# Substitutions in a minibinder against a cyanobacterial phosphatase-domain protein

The target is a protein from Cyanobacteriota that contains a tyrosine-specific protein phosphatase domain. The binding site is a mostly helical surface, with a stretch of loop, that presents both hydrophobic and charged side chains.

Target sequence: MSWVIPGKLAVGGSPQPGDSAVLAQANIRVVLSLCANSEEPLPEDVSQSFRCLRLVLPDSHYRSEMKPSQLMAAVDMIQHSIEHHLPIYVHCLAGIERSPTVCIAYLCRYRNLELWEALNWLKQVHPLSMPTESQLRAVLALLREYPYPQDRKIKT

Starting binder, 67 residues: MSEEELLAEFKRAVREYVESGGSPETGRRLEAAFRELEKVMSRRDIERIGETVALHLKVALEAKRAQ

This is the structural model for those sequences.
Amino acid sequence: MSWVIPGKLAVGGSPQPGDSAVLAQANIRVVLSLCANSEEPLPEDVSQSFRCLRLVLPDSHYRSEMKPSQLMAAVDMIQHSIEHHLPIYVHCLAGIERSPTVCIAYLCRYRNLELWEALNWLKQVHPLSMPTESQLRAVLALLREYPYPQDRKIKT
Amino acid sequence: MSEEELLAEFKRAVREYVESGGSPETGRRLEAAFRELEKVMSRRDIERIGETVALHLKVALEAKRAQ
């Protein structure tokens, strides 16, 4: 688990049995799973202890590419959790492709970072981050399709 | 110039390079801004910035040409 935004947004791979204690110590309130249940189900201690959301996104092993609308749905779940003061853990299977990509998209959309800035930040705080070019294209397409609202303020 | 001011200049140079479609003039300004950052940043940080910017430019310019 790596903090993307301290106390608000964390990124990583699938929780392991017993990780409910680690997530609780970090004050995580919401777990967003980007991998299918068939890839790896949540351990019972995690699924019983937290608000668990699932939105399956493709990675490089899927036949389909990540769509801007799918990515935006995940990004909005993160913003909704943060706005309600619920620290959120966003994960995929390994924490390499999908969960870093979603965090990068969130930072660009709601924290006004350029793509390279968000990618640089992710690699600094979570060195395993290796989004594909296709996934980064989806982030750019998201930013074109869902432009930043000029009058909206992002609360911490 | 402070690191923060040099980063702001570099951010502008990257944006202008993408907007121009990679013109030689904006490319020279981008290179100059990057060299100024190198003077004030650690080797590890400048290498990571270089890698992430290179990837951003590749993806952004390819997307621009496809439009």

All structures and outcomes here are computed, and none has been checked by experiment. Each variant is built from and compared with the incumbent, the best design so far, which is initially the starting binder.

## Alanine in place of Glu38

Is binding to the target enhanced by alanine in place of the binder's Glu38? No, predicted binding is essentially unaltered, and the incumbent stays. The position lies in helix 2, where neither side chain keeps up any contact with the target.

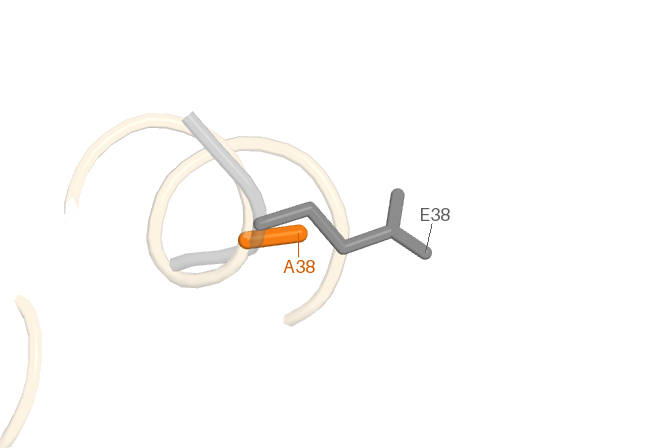
Alanine in place of Glu38, with no target residue near enough to draw; close-ups show the old side chain in gray, the new in orange and target residues in blue. In every panel, a dashed line is a polar contact in that particular model; a bond that most other predictions lack is treated as absent in the text.

## Glutamate in place of Val14

What is the likely effect of glutamate in place of the binder's Val14? Likely a large loss in binding. This helix 1 valine grazes the target's Trp116, whereas glutamate brings a negative charge close to the target's Glu114. The binder's Leu7, Lys11 and Thr52 gain packing on Trp116, but its Arg48 loses packing on the target's Lys123 and a hydrogen bond to Gln124. Repulsion plausibly unsettles the fit.

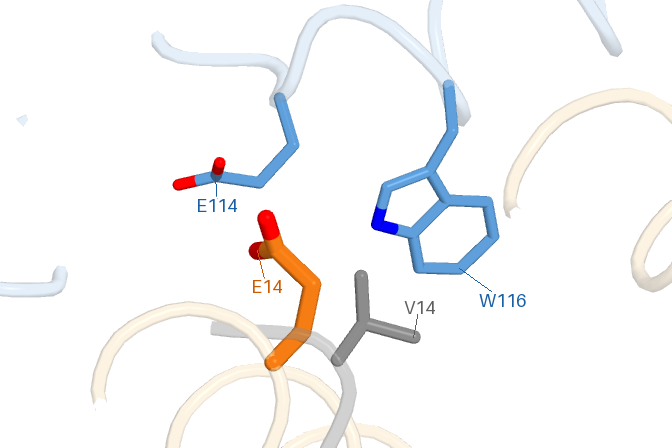
Glutamate in place of Val14, with the target's Glu114 and Trp116.

## Phenylalanine in place of Thr52

If phenylalanine goes in place of the binder's Thr52, does binding go down? Yes, it is predicted to drop sharply. From helix 3, threonine rests against the target's Leu119, Asn120 and Lys123. The variant has no reliable bound arrangement, perhaps because the ring is too bulky for this space.

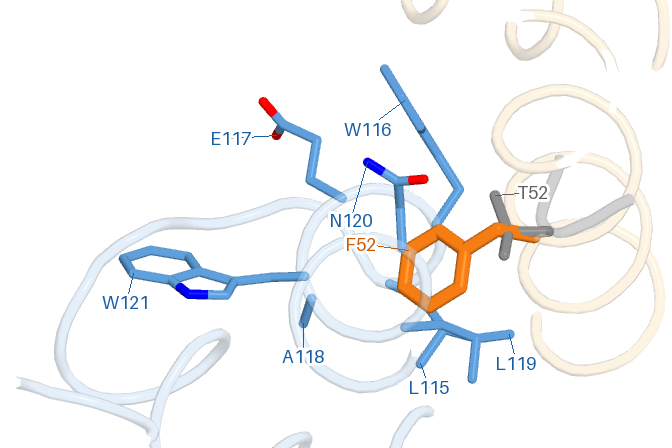
Phenylalanine in place of Thr52, overlaid on the incumbent's pose, with target residues including Trp116, Leu119 and Asn120.

## Glutamate in place of Lys58

In which direction does glutamate in place of the binder's Lys58 shift affinity? Downward; predicted affinity falls steeply. This helix 3 lysine lies against the target's Glu133 and forms a salt bridge with it. Reversing the charge would turn attraction into repulsion, which may be why no convincing complex emerges.

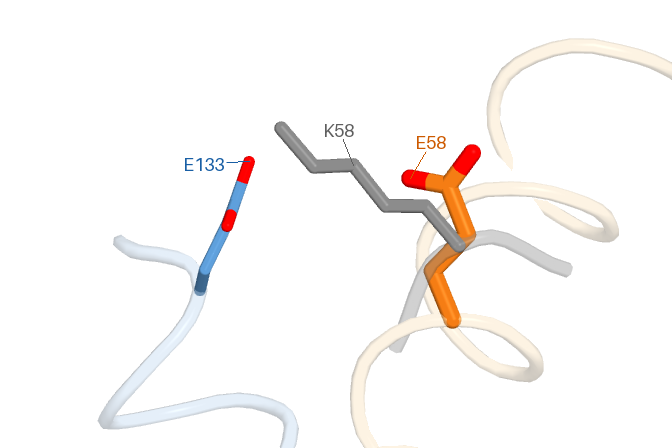
Glutamate in place of Lys58, overlaid on the incumbent's pose, with the target's Glu133.

## Serine in place of Thr52

Compared with the incumbent, does a binder with serine in place of Thr52 bind better? No, predicted binding declines greatly, and the binder's placement becomes uncertain. Serine keeps the hydroxyl but lacks the methyl group, suggesting that threonine's carbon bulk matters against the target's Leu119, Asn120 and Lys123.

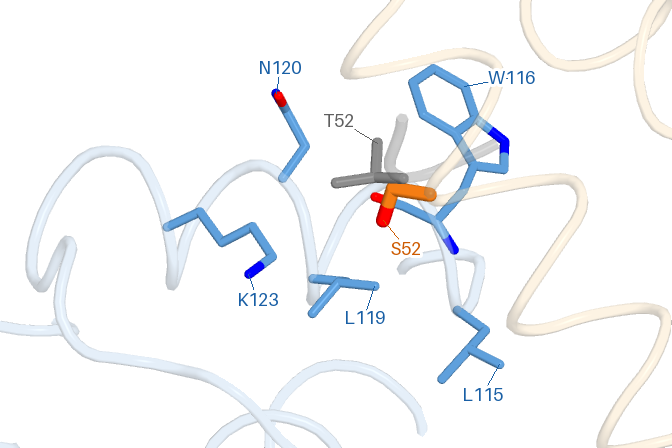
Serine in place of Thr52, overlaid on the incumbent's pose, with target residues including Leu119, Asn120 and Lys123.

## Alanine in place of Val53

True or false: would alanine in place of Val53 cost the binder some of its binding? True; the predicted loss is large. This helix 3 valine sits against the target's Trp116, and the variant finds no dependable docking position. A lone methyl group probably covers too little of the indole ring.

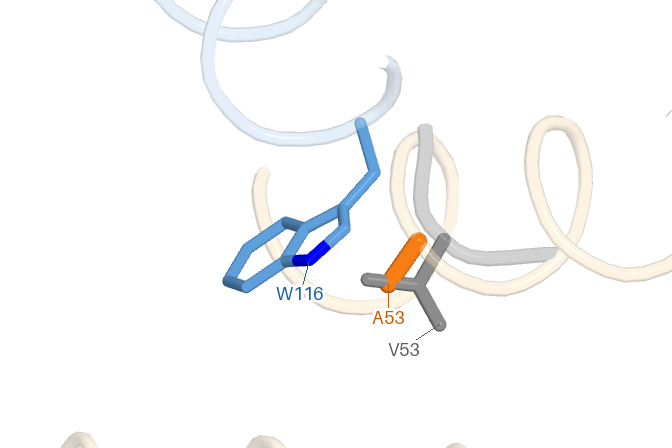
Alanine in place of Val53, with the target's Trp116.

## Tryptophan in place of Lys58

Is binding enhanced by tryptophan in place of the binder's Lys58? No, predicted binding is greatly diminished, with no trustworthy pose. Tryptophan offers ample surface but cannot form the salt bridge to the target's Glu133. Since both a neutral and an acidic replacement fare badly, the positive charge itself appears important.

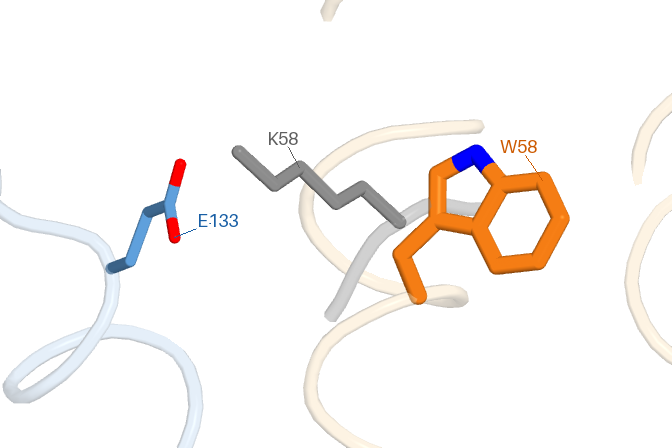
Tryptophan in place of Lys58, overlaid on the incumbent's pose, with the target's Glu133.

## Lysine in place of His56

What is the likely effect of lysine in place of the binder's His56? Likely a severe loss in binding. This helix 3 histidine nestles against the target's Leu115 and Trp116 and hydrogen-bonds to the Trp116 backbone. The variant's binding mode is unresolved, but a flexible, charged chain seems a poor substitute for a flat ring among hydrophobic neighbors.

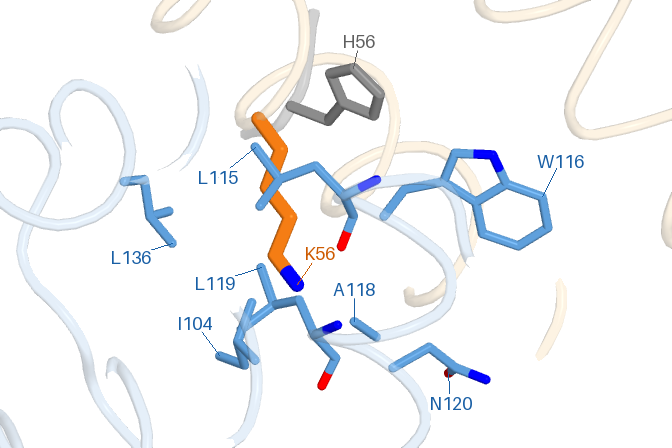
Lysine in place of His56, overlaid on the incumbent's pose, with target residues including Leu115, Trp116 and Leu119.

## Proline in place of Ala60

If proline goes in place of the binder's Ala60, does binding go down? Yes, it is predicted to fall a long way. Alanine only brushes the target's Leu140, and the variant yields no credible complex. Proline lacks the backbone amide hydrogen that a helix needs, so it may distort helix 3, which carries most of the interface.

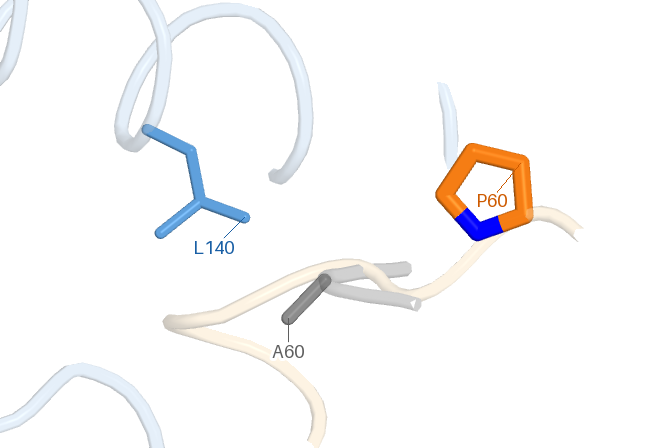
Proline in place of Ala60, overlaid on the incumbent's pose, with the target's Leu140.

## Leucine in place of Val53

Which way does leucine in place of the binder's Val53 shift affinity? Downward; affinity likely drops a great deal. Leucine fails to keep valine's contact with the target's Trp116, and the binder shifts. Its Lys11 loses packing on the target's Glu114, and its Val59 on Leu140. Taken with the alanine result, this suggests a space closely matched to valine.

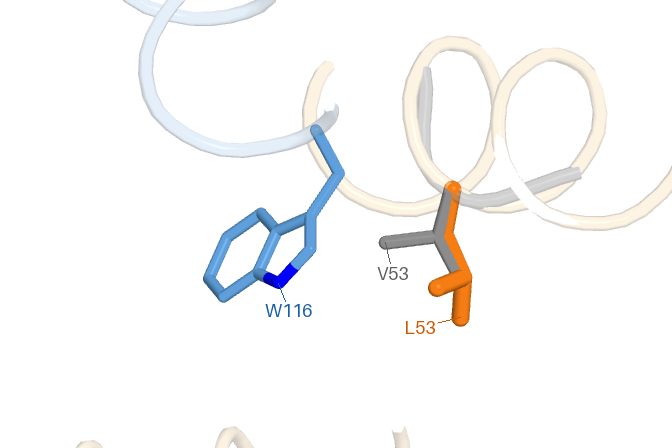
Leucine in place of Val53, with the target's Trp116.

## Phenylalanine in place of Arg48

Compared with the incumbent, does a binder with phenylalanine in place of Arg48 bind better? No, predicted binding is far weaker. This helix 3 arginine hydrogen-bonds to the target's Asn120 and Gln124 and lies against both, as well as Lys123. Phenylalanine keeps only the packing on Gln124, and the binder's Thr52 also loses touch with Lys123. These amide side chains seem to need a hydrogen-bonding partner.

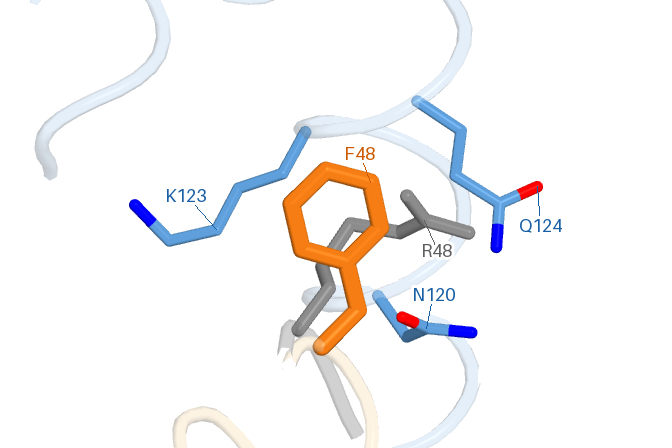
Phenylalanine in place of Arg48, with the target's Asn120, Lys123 and Gln124.

## Proline in place of Ser42

True or false: would proline in place of Ser42 cost the binder some of its binding? True; the predicted loss is heavy, and the variant has no well-defined pose. The serine lies in a loop with no lasting target contact, so the contacts do not explain this result.

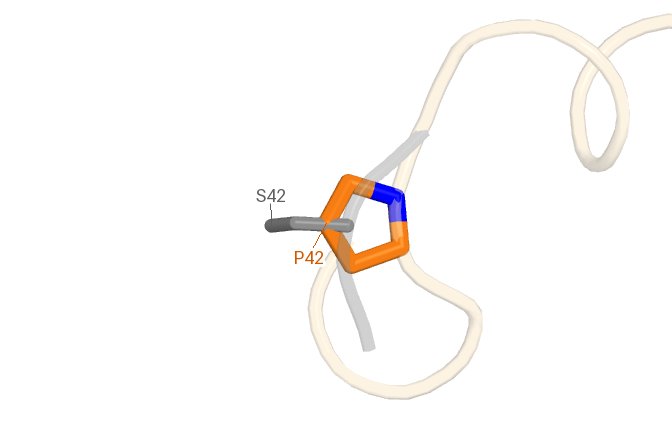
Proline in place of Ser42, overlaid on the incumbent's pose, with no target residue near enough to draw.

## Valine in place of Thr52

Is binding enhanced by valine in place of the binder's Thr52? Yes, predicted binding is enhanced, and this variant becomes the incumbent. Valine keeps the contacts with the target's Leu119, Asn120 and Lys123 and adds Trp116, although the binder's Arg48 no longer packs against Asn120.

Valine has threonine's branched shape, with a methyl where the hydroxyl was. Alongside phenylalanine and serine, it suggests that this spot favors threonine's size, preferably in nonpolar form.

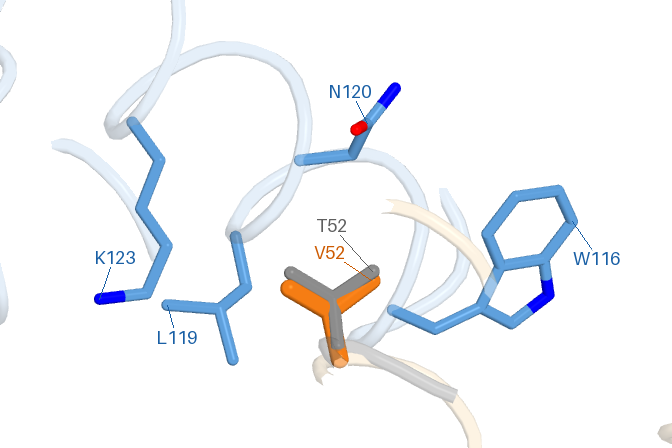
Valine in place of Thr52, with the target's Trp116, Leu119, Asn120 and Lys123.

## Tyrosine in place of His56

What is the likely effect of tyrosine in place of the binder's His56? Likely a gain in binding, so the new incumbent carries both Val52 and Tyr56. Tyrosine still lies against the target's Leu115 and Trp116, and the binder's Lys11 gains packing on Trp116. Histidine's hydrogen bond to the target backbone disappears, so it seems dispensable. Given the lysine result, an aromatic ring is probably what counts.

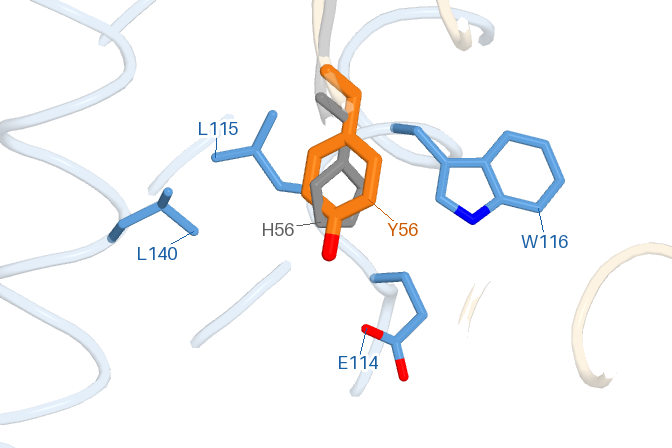
Tyrosine in place of His56, with the target's Glu114, Leu115, Trp116 and Leu140.

## Leucine in place of Lys11

If leucine goes in place of the binder's Lys11, does binding go down? Yes, it is predicted to drop markedly. This helix 1 lysine lies along the target's Glu114, Trp116 and Glu117, forming a salt bridge with Glu117. Leucine still touches Trp116 and Glu117 but loses the bridge and the Glu114 contact.

Elsewhere, the binder's Glu62 gains a salt bridge to the target's Arg137, while its Leu55 loses contact with Glu133. The new bridge apparently cannot make up for removing a positive charge beside the acidic residues.

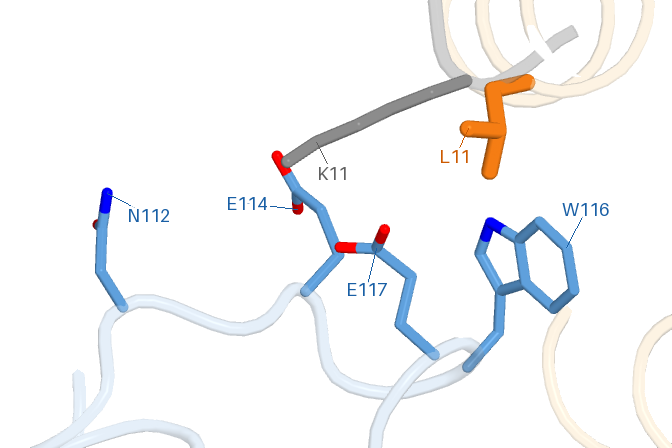
Leucine in place of Lys11, with the target's Asn112, Glu114, Trp116 and Glu117.

## Proline in place of Ser42, alongside Val52 and Tyr56

Which way does proline in place of the binder's Ser42 shift affinity in this incumbent? Neither way; predicted affinity is about the same, and serine stays. Neither residue holds a contact with the target. The same substitution was very costly in the starting binder, so its effect appears to depend on context, perhaps because an improved interface tolerates a loop change better.

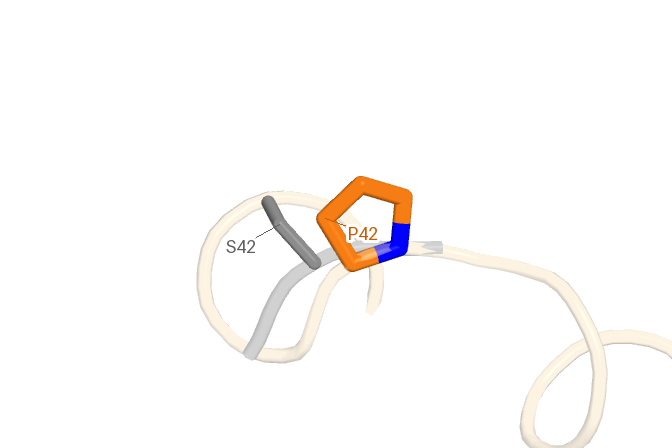
Proline in place of Ser42, with no target residue near enough to draw.

## What this target wants from a binder

The best design carries valine in place of Thr52 and tyrosine in place of His56. It is predicted to bind far better than the starting binder, and its interface is modelled with confidence.

Final sequence: MSEEELLAEFKRAVREYVESGGSPETGRRLEAAFRELEKVMSRRDIERIGEVVALYLKVALEAKRAQ

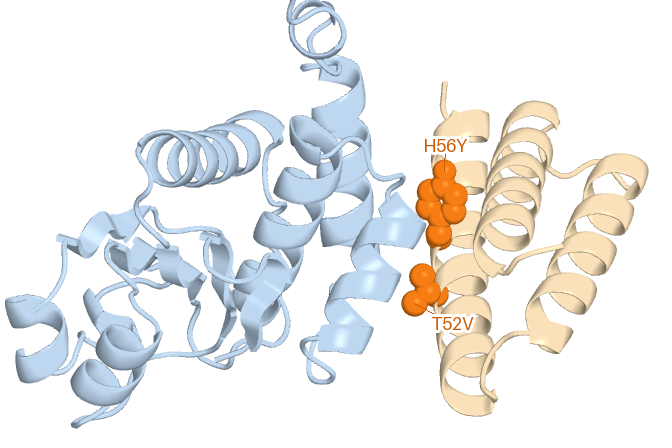
The final complex, with the target in pale blue, the binder in pale orange and the substituted Val52 and Tyr56 as orange spheres.

The predictions favor close, largely nonpolar packing around the target's Trp116, supplied by the binder's Phe10, Val14, Val52, Val53 and Tyr56. Valine does best of the residues tried at 52 and 53, and an aromatic ring suits 56. Further along helix 3, Leu55 and Val59 cover the target's Leu136, though neither was varied.

Around that core, the predictions favor complementary polar groups. The binder's Lys11 pairs with the target's Glu117, Lys58 with Glu133, and the unvaried Arg15 with Glu114. The binder's Arg48 supplies hydrogen bonds to the target's Asn120 and Gln124.

The predictions disfavor acidic side chains at binder positions 14 and 58, hydrophobic replacements at 11, 48 and 58, smaller or larger side chains at 52 and 53, lysine at 56, and proline at 60 within helix 3. The substitutions tried away from the interface, at 38 and 42, bring no predicted gain.